Engineer: The target is a YhcH/YjgK/YiaL family protein from Vibrio.

Target sequence: MFFGNVERLEWSSILPKHFIEYIKQAQHIAESNENGRYDIDGDKVFCVIMTPETEPREERKTEIHRDYLDIQLILEGEETFGYSIETPQALLDKPEYTNDVLLFNEVGNESFISLRRGDFIIFYPGESHRPQCATKEPMMVRKLVVKVHRDLI

Starting nanobody sequence: QVQLQESGGGLVQAGGSLRLSCTTSGFISRLNTISWFRQAPGEEREFVGAININLNITYYADSVKGRFTISRDNAKNTFYLQMNSLKTEDTAVYYCAAVKVYYFEAVDPDYVDYWGQGTQVTVSS

Predicted complex (target, then binder):
């Protein structure tokens, strides 16, 4: 898990340079386009631009991915994410993920972080995260998600 | 928090067409995907197709690809399944389903958050 801000990318220098390039490309796409899916490098790297409504965290499930990394960037509004490094090995070893997603209700030692405009967070394959949590009241949030195939991590 | 109601089922001859409707109400802004499933007697529910609400992308099972089309009417909060070139094996109860989690492709029925009551489609030979 990595937390940063697009106005301070000099503090994200430990990230691979191509991740920074993907973030910049996705921001440019979002400035000129409606919500949708936009390919950056075929099926290996793509951007999803969306405007969901947040919910109380108790209404949200935790998810993990096997094949893709998430870069989630807030464009408008606020979104709280649950996260934990303690994903059980039994979940990591499950043979099937539907569309690269496995859902579950509870994870040990979950922490919560609130993201606002310009904040981004990276979840690696196998890292559990609970997206679309309301910080206070439910609200509309506009965000982009860059999906990066594990072969390019 | 979300209600789904299917309509438009009925009896049709093979080669014919039907249009199913799924009217949505409640907190639809919290949904990511509307999907259609079907279930023949003695069978498990089978994925038919989906529309990602936030992306305006449709996805179809191979068995219906090219014959079925999903569309929406935002003013009516209604999603449609246009079924063309119907076959007897398309006979089933058709269900509208809503999913809060983001997906790119087929929806797993275990991850469906809200189900409609279903509408019967019968295709006669």
């Amino acid at each position: 898990m990595f937390f940063g801000n697009v106005e301070r990318l000099e503090w994200s220098s430990i990230l691979p340079k191509h991740f920074i390039e993907y973030i910049k490309q996705a921001q440019h796409i979002a400035e000129s386009n409606e919500n949708g899916r936009y390919d950056i490098d075929g099926d290996k790297v793509f951007c999803v631009i969306m405007t969901p409504e947040t919910e109380p965290r108790e209404e949200r499930k935790t998810e993990i991915h096997r094949d893709y990394l998430d870069i989630q960037l807030i464009l408008e509004g606020e979104e709280t994410f649950g996260y934990s490094i303690e994903t059980p090995q039994a979940l990591l070893d499950k043979p099937e993920y539907t569309n690269d997603v496995l859902l579950f209700n509870e994870v040990g030692n979950e922490s919560f972080i609130s993201l606002r405009r310009g904040d981004f967070i990276i979840f690696y394959p196998g890292e559990s995260h609970r997206p679309q949590c309301a910080t206070k009241e439910p609200m509309m949030v506009r965000k982009l998600v860059v999906k990066v195939h594990r072969d390019l991590i | 928090q979300v209600q789904l109601q299917e309509s438009g089922g009925g009896l049709v001859q093979a080669g014919g067409s039907l249009r199913l409707s799924c009217t949505t109400s409640g907190f639809i802004s919290r949904l990511n995907t509307i999907s259609w499933f079907r279930q023949a007697p003695g069978e498990e529910r089978e994925f038919v197709g989906a529309i990602n609400i936030n992306l305006n992308i449709t996805y179809y099972a191979d068995s219906v690809k090219g014959r079925f089309t999903i569309s929406r009417d935002n003013a009516k909060n209604t999603f449609y399944l246009q079924m063309n070139s119907l076959k007897t094996e398309d006979t089933a109860v058709y269900y509208c389903a809503a999913v809060k989690v983001y997906y790119f492709e087929a929806v797993d029925p275990d991850y469906v958050d809200y189900w409609g009551q279903g509408t019967q489609v019968t295709v006669s030979s």

Analyst: All structures and binding outcomes here are computational predictions, and none has been measured.

Engineer: Numbering each chain sequentially, what does N54Q do? The binder's N54, in CDR2, only grazes target N35, M50 and T51.

Analyst: It gives a large predicted gain and becomes the reference. Q54 rests against target M50 and hydrogen-bonds to the backbone of T51. The extra methylene probably brings the amide within reach of that backbone.

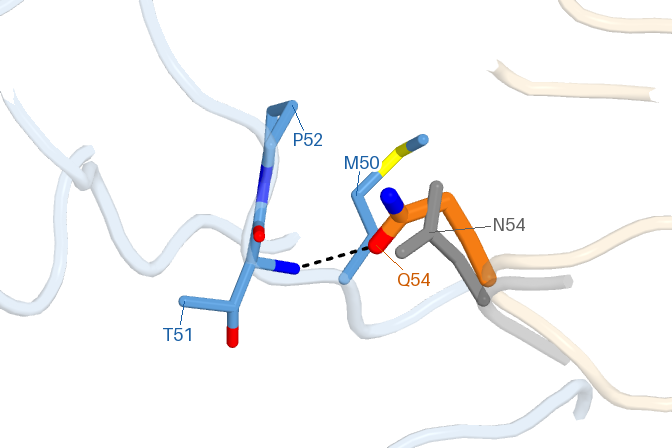
N54Q beside target M50, T51 and P52, with the old side chain gray, the new one orange and target residues blue. These views use one predicted model apiece and draw its polar contacts as dashes; the text follows the consensus of the predictions, so the two can differ.

Engineer: What about L55I+Y102I? Binder L55 lies against target G36 and V48, and Y102 in CDR3 also touches V48.

Analyst: This variant ranks higher, and both mutations join the reference. I55 keeps the same partners, while I102 meets target M50 instead of V48. Branched aliphatic side chains may fit this hydrophobic patch well, but neither mutation can take the credit alone.

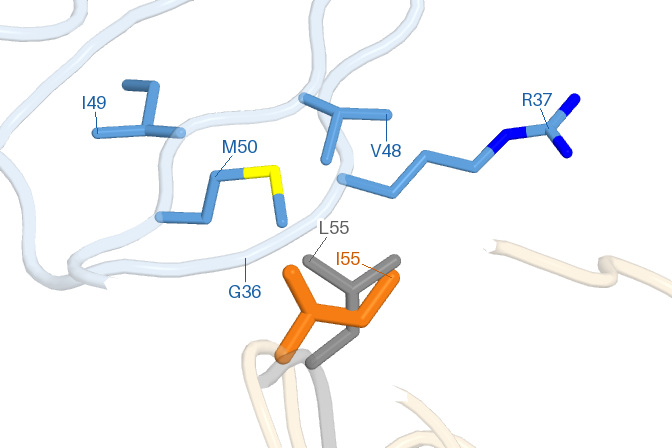
L55I with target G36, R37, V48, I49 and M50.

Engineer: And Q54T? Binder Q54 now touches target M50 and P52 and bonds to the T51 backbone.

Analyst: It comes out behind in the prediction. T54 retains only M50, and several binder contacts elsewhere go, including I55 with target V48. Threonine is polar but likely too short to make glutamine's hydrogen bond.

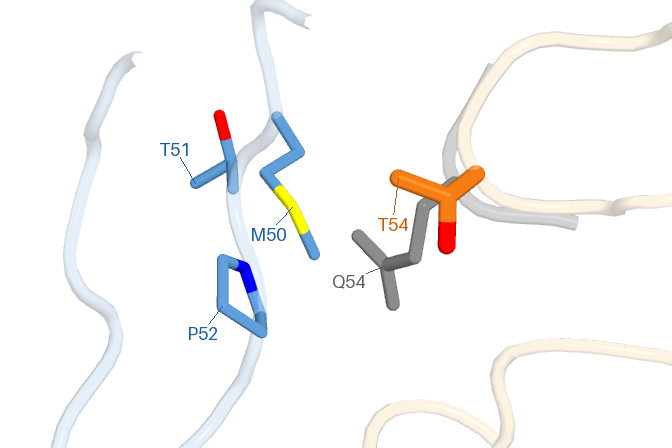
Q54T beside target M50, T51 and P52.

Engineer: Q54Y+Y111M replaces that same glutamine along with CDR3's Y111, which lies on target L102 and L103. How does it fare?

Analyst: It is a predicted loss. Y54 covers target M50, T51 and P52 without the backbone hydrogen bond, and M111 touches target T98, V101 and L103. Extra packing may not repay the missing bond, though the two effects aren't separated.

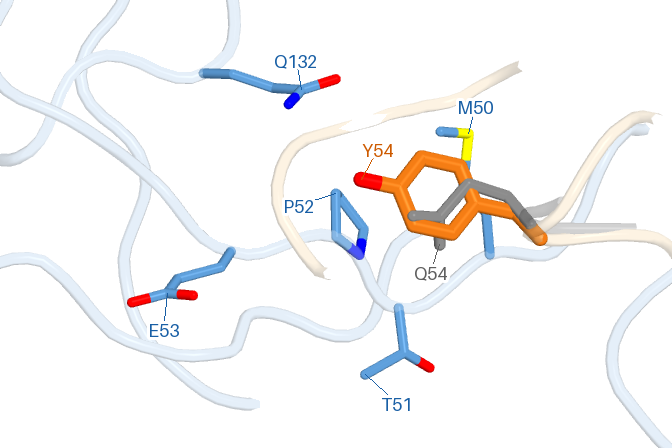
Q54Y among target M50, T51, P52, E53 and Q132.

Engineer: What if I102V trims the binder's isoleucine resting on target M50?

Analyst: The ranking is about level, and the reference keeps I102. V102 still reaches M50, so the extra carbon seems dispensable, although binder contacts with target Q132 and N99 drop away elsewhere.

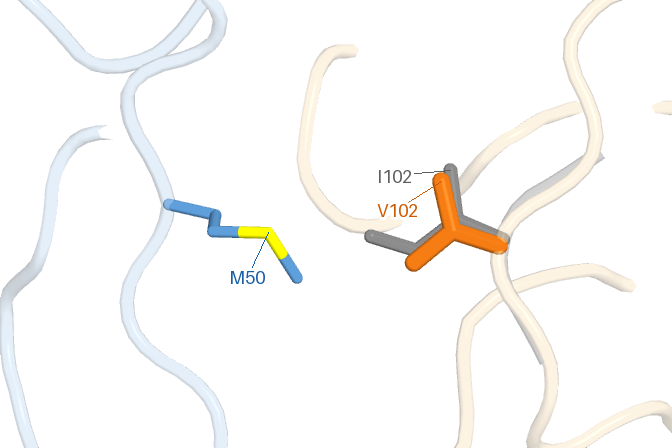
I102V next to target M50.

Engineer: The binder's V101, in CDR3, sits against the target's own V101 and L103. What happens with V101R?

Analyst: It ranks far lower. R101 keeps both contacts and adds a salt bridge to target E63, but binder S29 loses its backbone bond to target E53 and its contact with M140. Accommodating a long, charged side chain here may disturb CDR1, so a new salt bridge is no guarantee of a gain.

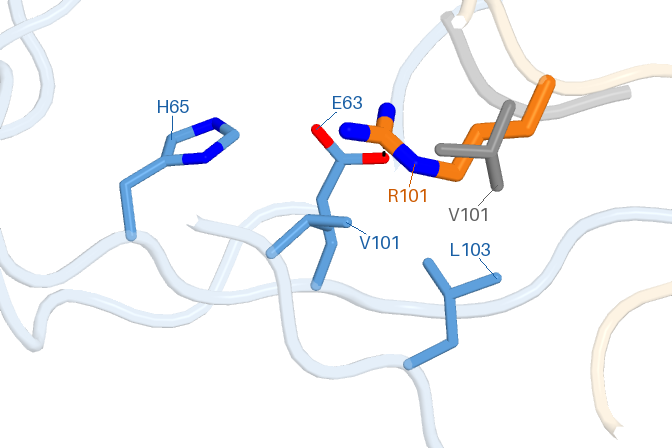
V101R with target E63, H65, V101 and L103.

Engineer: How about Y111D, putting an acid where the binder's ring meets target L102 and L103?

Analyst: The prediction is essentially unchanged, and Y111 stays. D111 touches only L103, which suggests that the ring contributes little.

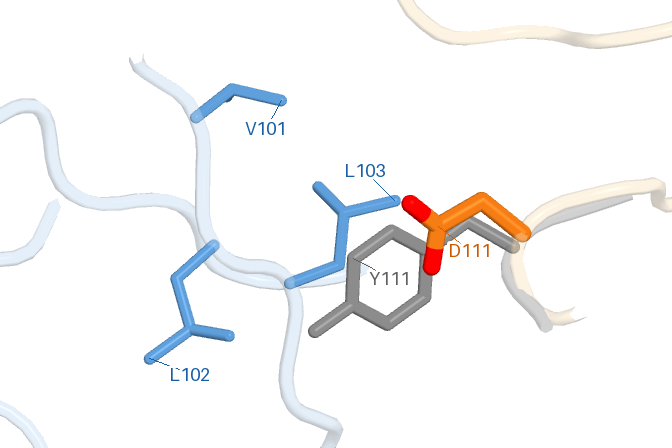
Y111D beside target V101, L102 and L103.

Engineer: And V101Y+E105H? Binder V101 touches target V101 and L103, while E105, also in CDR3, leans on target N99.

Analyst: It roughly ties with the reference and isn't carried forward. Y101 contacts target R60, K61 and L103 and hydrogen-bonds to the K61 backbone, while H105 keeps N99. A large residue can apparently fit at 101, so size alone is unlikely to explain the arginine result.

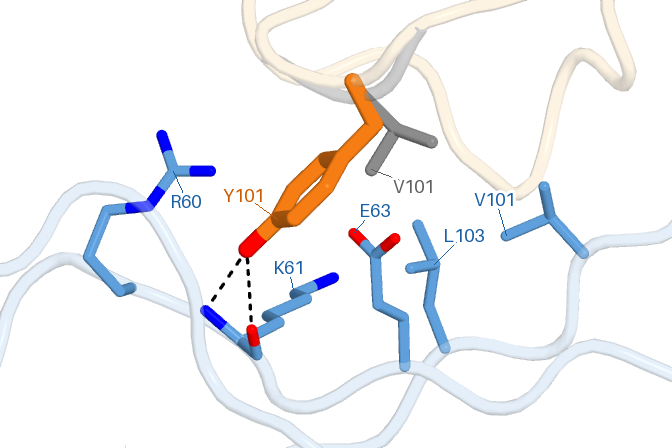
V101Y among target R60, K61, E63, V101 and L103.

Engineer: What does I55L+Y103T do? Binder I55 touches target G36 and V48, and CDR3's Y103 lies along target T98 and N99.

Analyst: There is no appreciable predicted change, so the reference stands. L55 has the same partners, T103 makes no lasting contact, and binder Y111 gains packing and a backbone hydrogen bond with target V101. Either Y103 matters little or those new contacts compensate.

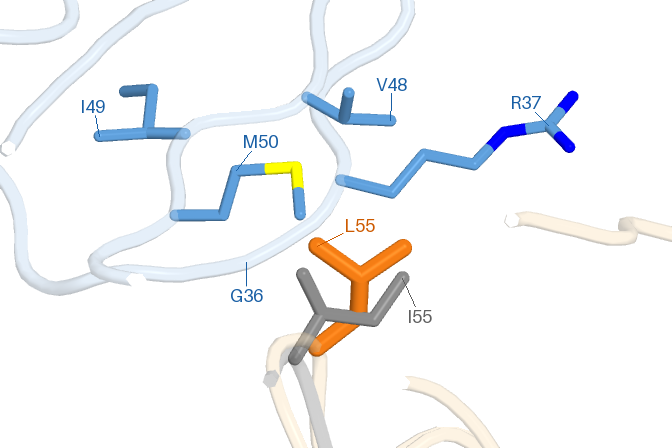
I55L with target G36, R37, V48, I49 and M50.

Engineer: Consider K100P+Y111I. In CDR3, K100 forms a salt bridge with target E55 and a hydrogen bond to the E59 backbone, while Y111 touches target L102 and L103.

Analyst: That brings a large predicted loss. P100 and I111 each touch only target L103, and binder Q54 loses its bond to target T51. Since position 111 tolerates even aspartate, the likelier cause is proline, which removes the charge and constrains the loop.

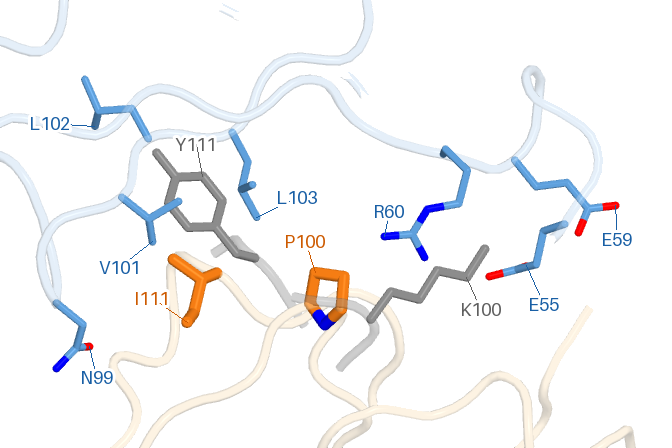
K100P+Y111I with target E55, E59, R60, N99, V101, L102 and L103.

Engineer: And A106Q+Y111L? CDR3's A106 bonds through its backbone to target N99, and Y111 again starts on target L102 and L103.

Analyst: It ranks about the same, and neither mutation is kept. Q106 preserves the bond, as a backbone interaction can with a different side chain. L111 meets target T98, V101 and L103. Contacts elsewhere shift, but both positions appear permissive.

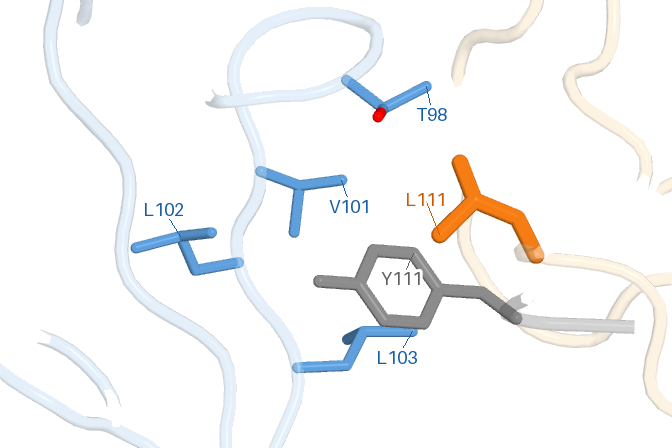
Y111L beside target T98, V101, L102 and L103.

Engineer: What about K100H alone, replacing the binder lysine that engages target E55 and E59?

Analyst: It comes out far behind in the prediction. H100 hydrogen-bonds to E55, but the salt bridge and the E59 bond disappear, as do the bonds from binder Q54 and A106. Histidine is shorter and mostly neutral, so this site probably needs lysine's reach and positive charge.

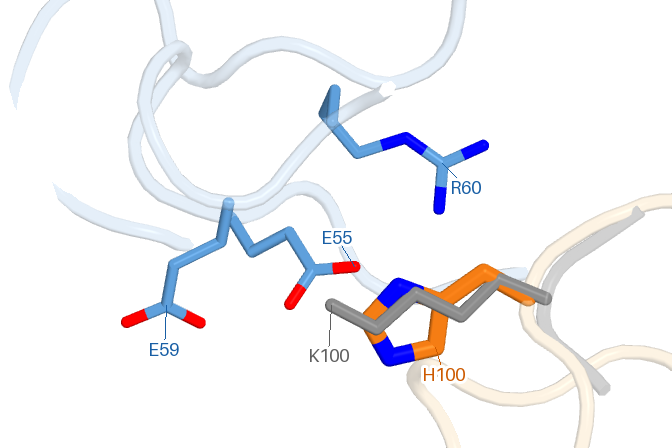
K100H near target E55, E59 and R60.

Engineer: How does R30K+V101G compare? CDR1's R30 touches target E53, E55 and P138, with a salt bridge to E53. Binder V101 rests on target V101 and L103.

Analyst: It ranks lower. K30 keeps only the E55 contact, G101 has no stable partner, and binder D108 lets go of target T98. Binder K100 gains a salt bridge to target E59, but that apparently cannot offset the lost E53 bridge and hydrophobic packing. Either mutation could be responsible.

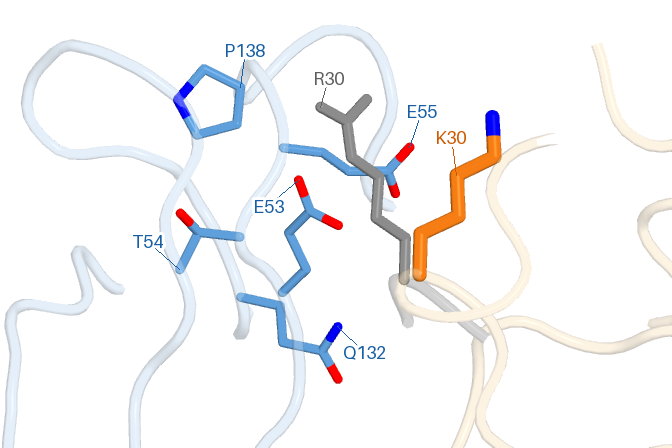
R30K with target E53, T54, E55, Q132 and P138.

Engineer: R30P+K100D changes the binder arginine paired with target E53 and the lysine paired with target E55. What follows?

Analyst: The predicted loss is large. The binder cannot be placed reliably, so its contacts can't be described. Removing two positive charges and adding a negative one beside an acidic loop plausibly causes repulsion, and proline may also distort CDR1.

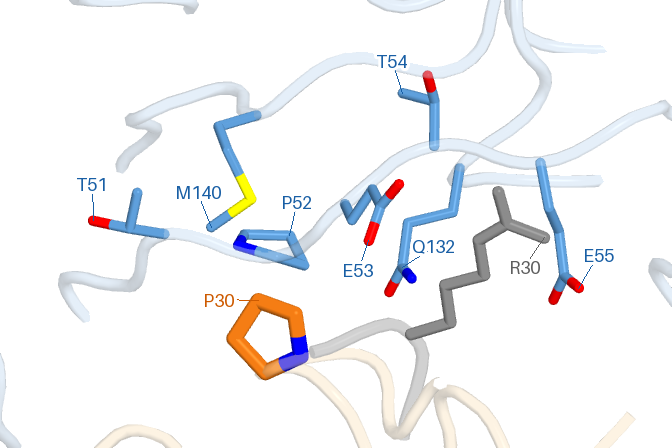
R30P, laid onto the reference's pose, near target P52, E53, E55, Q132 and M140.

Engineer: And K100E+Y103Q? Binder K100 holds target E55 and E59, and Y103 touches target T98 and N99.

Analyst: This ranks far lower, again without a trustworthy binding geometry. Y103 is replaced without a net cost in I55L+Y103T, so charge reversal at 100 is the stronger suspect.

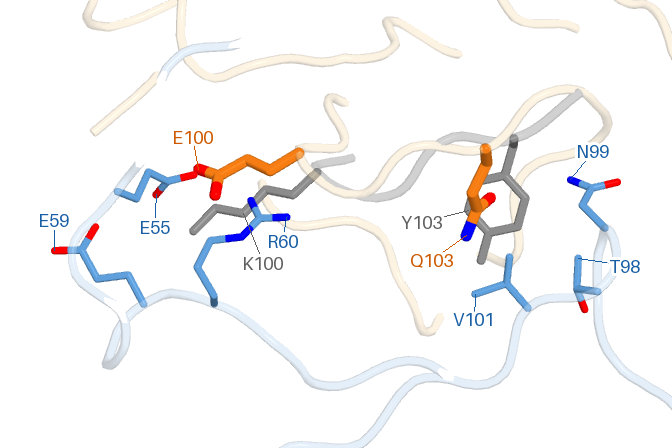
K100E+Y103Q with target E55, E59, R60, T98, N99 and V101.

Engineer: What of Q54N+V101G? Binder Q54 contacts target M50, P52 and the T51 backbone, and binder V101 meets target V101 and L103.

Analyst: The prediction puts it far behind. N54 touches only M50, and G101 makes no persistent contact. Returning to asparagine undoes a mutation that gives a large predicted gain alone, and losing the valine side chain may add to the cost.

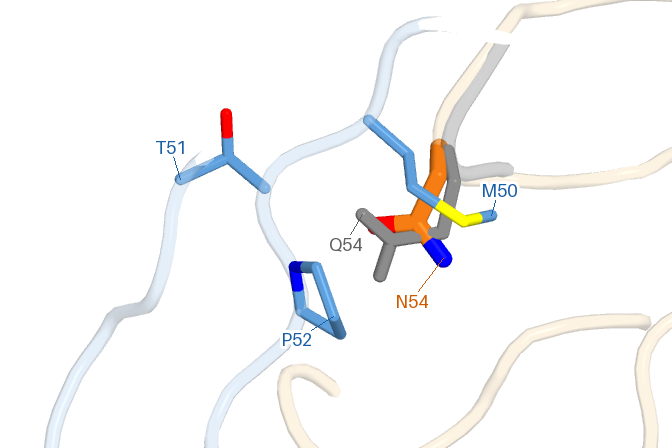
Q54N beside target M50, T51 and P52.

Engineer: How about S29K+K100D? CDR1's S29 touches target M140 and hydrogen-bonds to E53, including backbone to backbone. K100 is the binder's link to target E55 and E59.

Analyst: It is a large predicted loss, with placement too uncertain to assign contacts. An acid facing E55 is the likely problem, in line with the other K100 replacements, though the effect of S29K is unresolved.

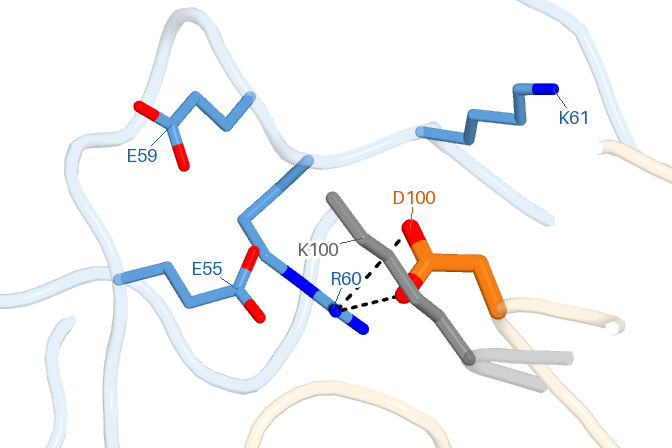
K100D near target E55, E59, R60 and K61.

Engineer: And S29H+N32M? Binder S29 has those E53 and M140 contacts, and N32, also in CDR1, hydrogen-bonds to target Q132.

Analyst: It comes out ahead in the prediction and becomes the reference. H29 keeps M140 and the backbone pairing with E53, giving up serine's other hydrogen bond. M32 trades Q132 for packing against target M50 and P52, while binder R30 gains a backbone hydrogen bond to Q132. Fuller coverage of the hydrophobic patch may explain the gain, but neither mutation is isolated.

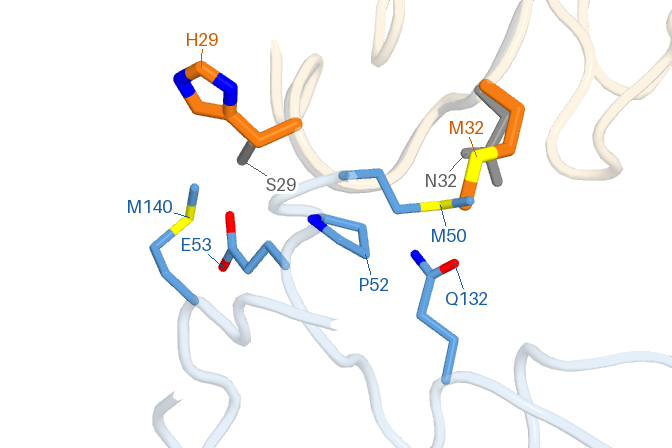
S29H+N32M with target M50, P52, E53, Q132 and M140.

Engineer: Which design ranks highest overall?

Analyst: The one carrying S29H+N32M+N54Q+L55I+Y102I. It ranks far above the start and has a confidently predicted interface.

Final sequence: QVQLQESGGGLVQAGGSLRLSCTTSGFIHRLMTISWFRQAPGEEREFVGAINIQINITYYADSVKGRFTISRDNAKNTFYLQMNSLKTEDTAVYYCAAVKVIYFEAVDPDYVDYWGQGTQVTVSS

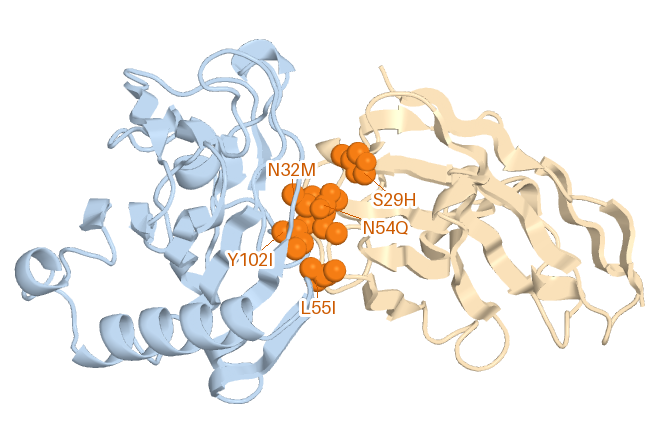
The whole final complex, with the target pale blue, the binder pale orange and side chains that differ from the start as orange spheres.

Engineer: So what does this target want from a binder?

Analyst: The predictions favor positive charge facing the target's acidic loop at E53 and E55. Binder K100 is the clearest case, since every variant replacing it ranks far lower. R30 also looks worth keeping, though that evidence comes from paired mutations.

Around target M50, T51 and P52, they favor glutamine at binder position 54, long enough to pack and bond to the backbone. Nearby, they favor nonpolar side chains at binder 32, 55 and 102, with M32 accompanied by H29, whose backbone pairs with target E53. Binder 101 seems to need a side chain that packs against target L103, such as valine or possibly tyrosine. Binder positions 103, 105, 106 and especially 111 appear more forgiving.

The predictions argue against acids, histidine or proline at binder 100, against side chains at 54 that miss the backbone bond, and against arginine, and probably glycine, at 101.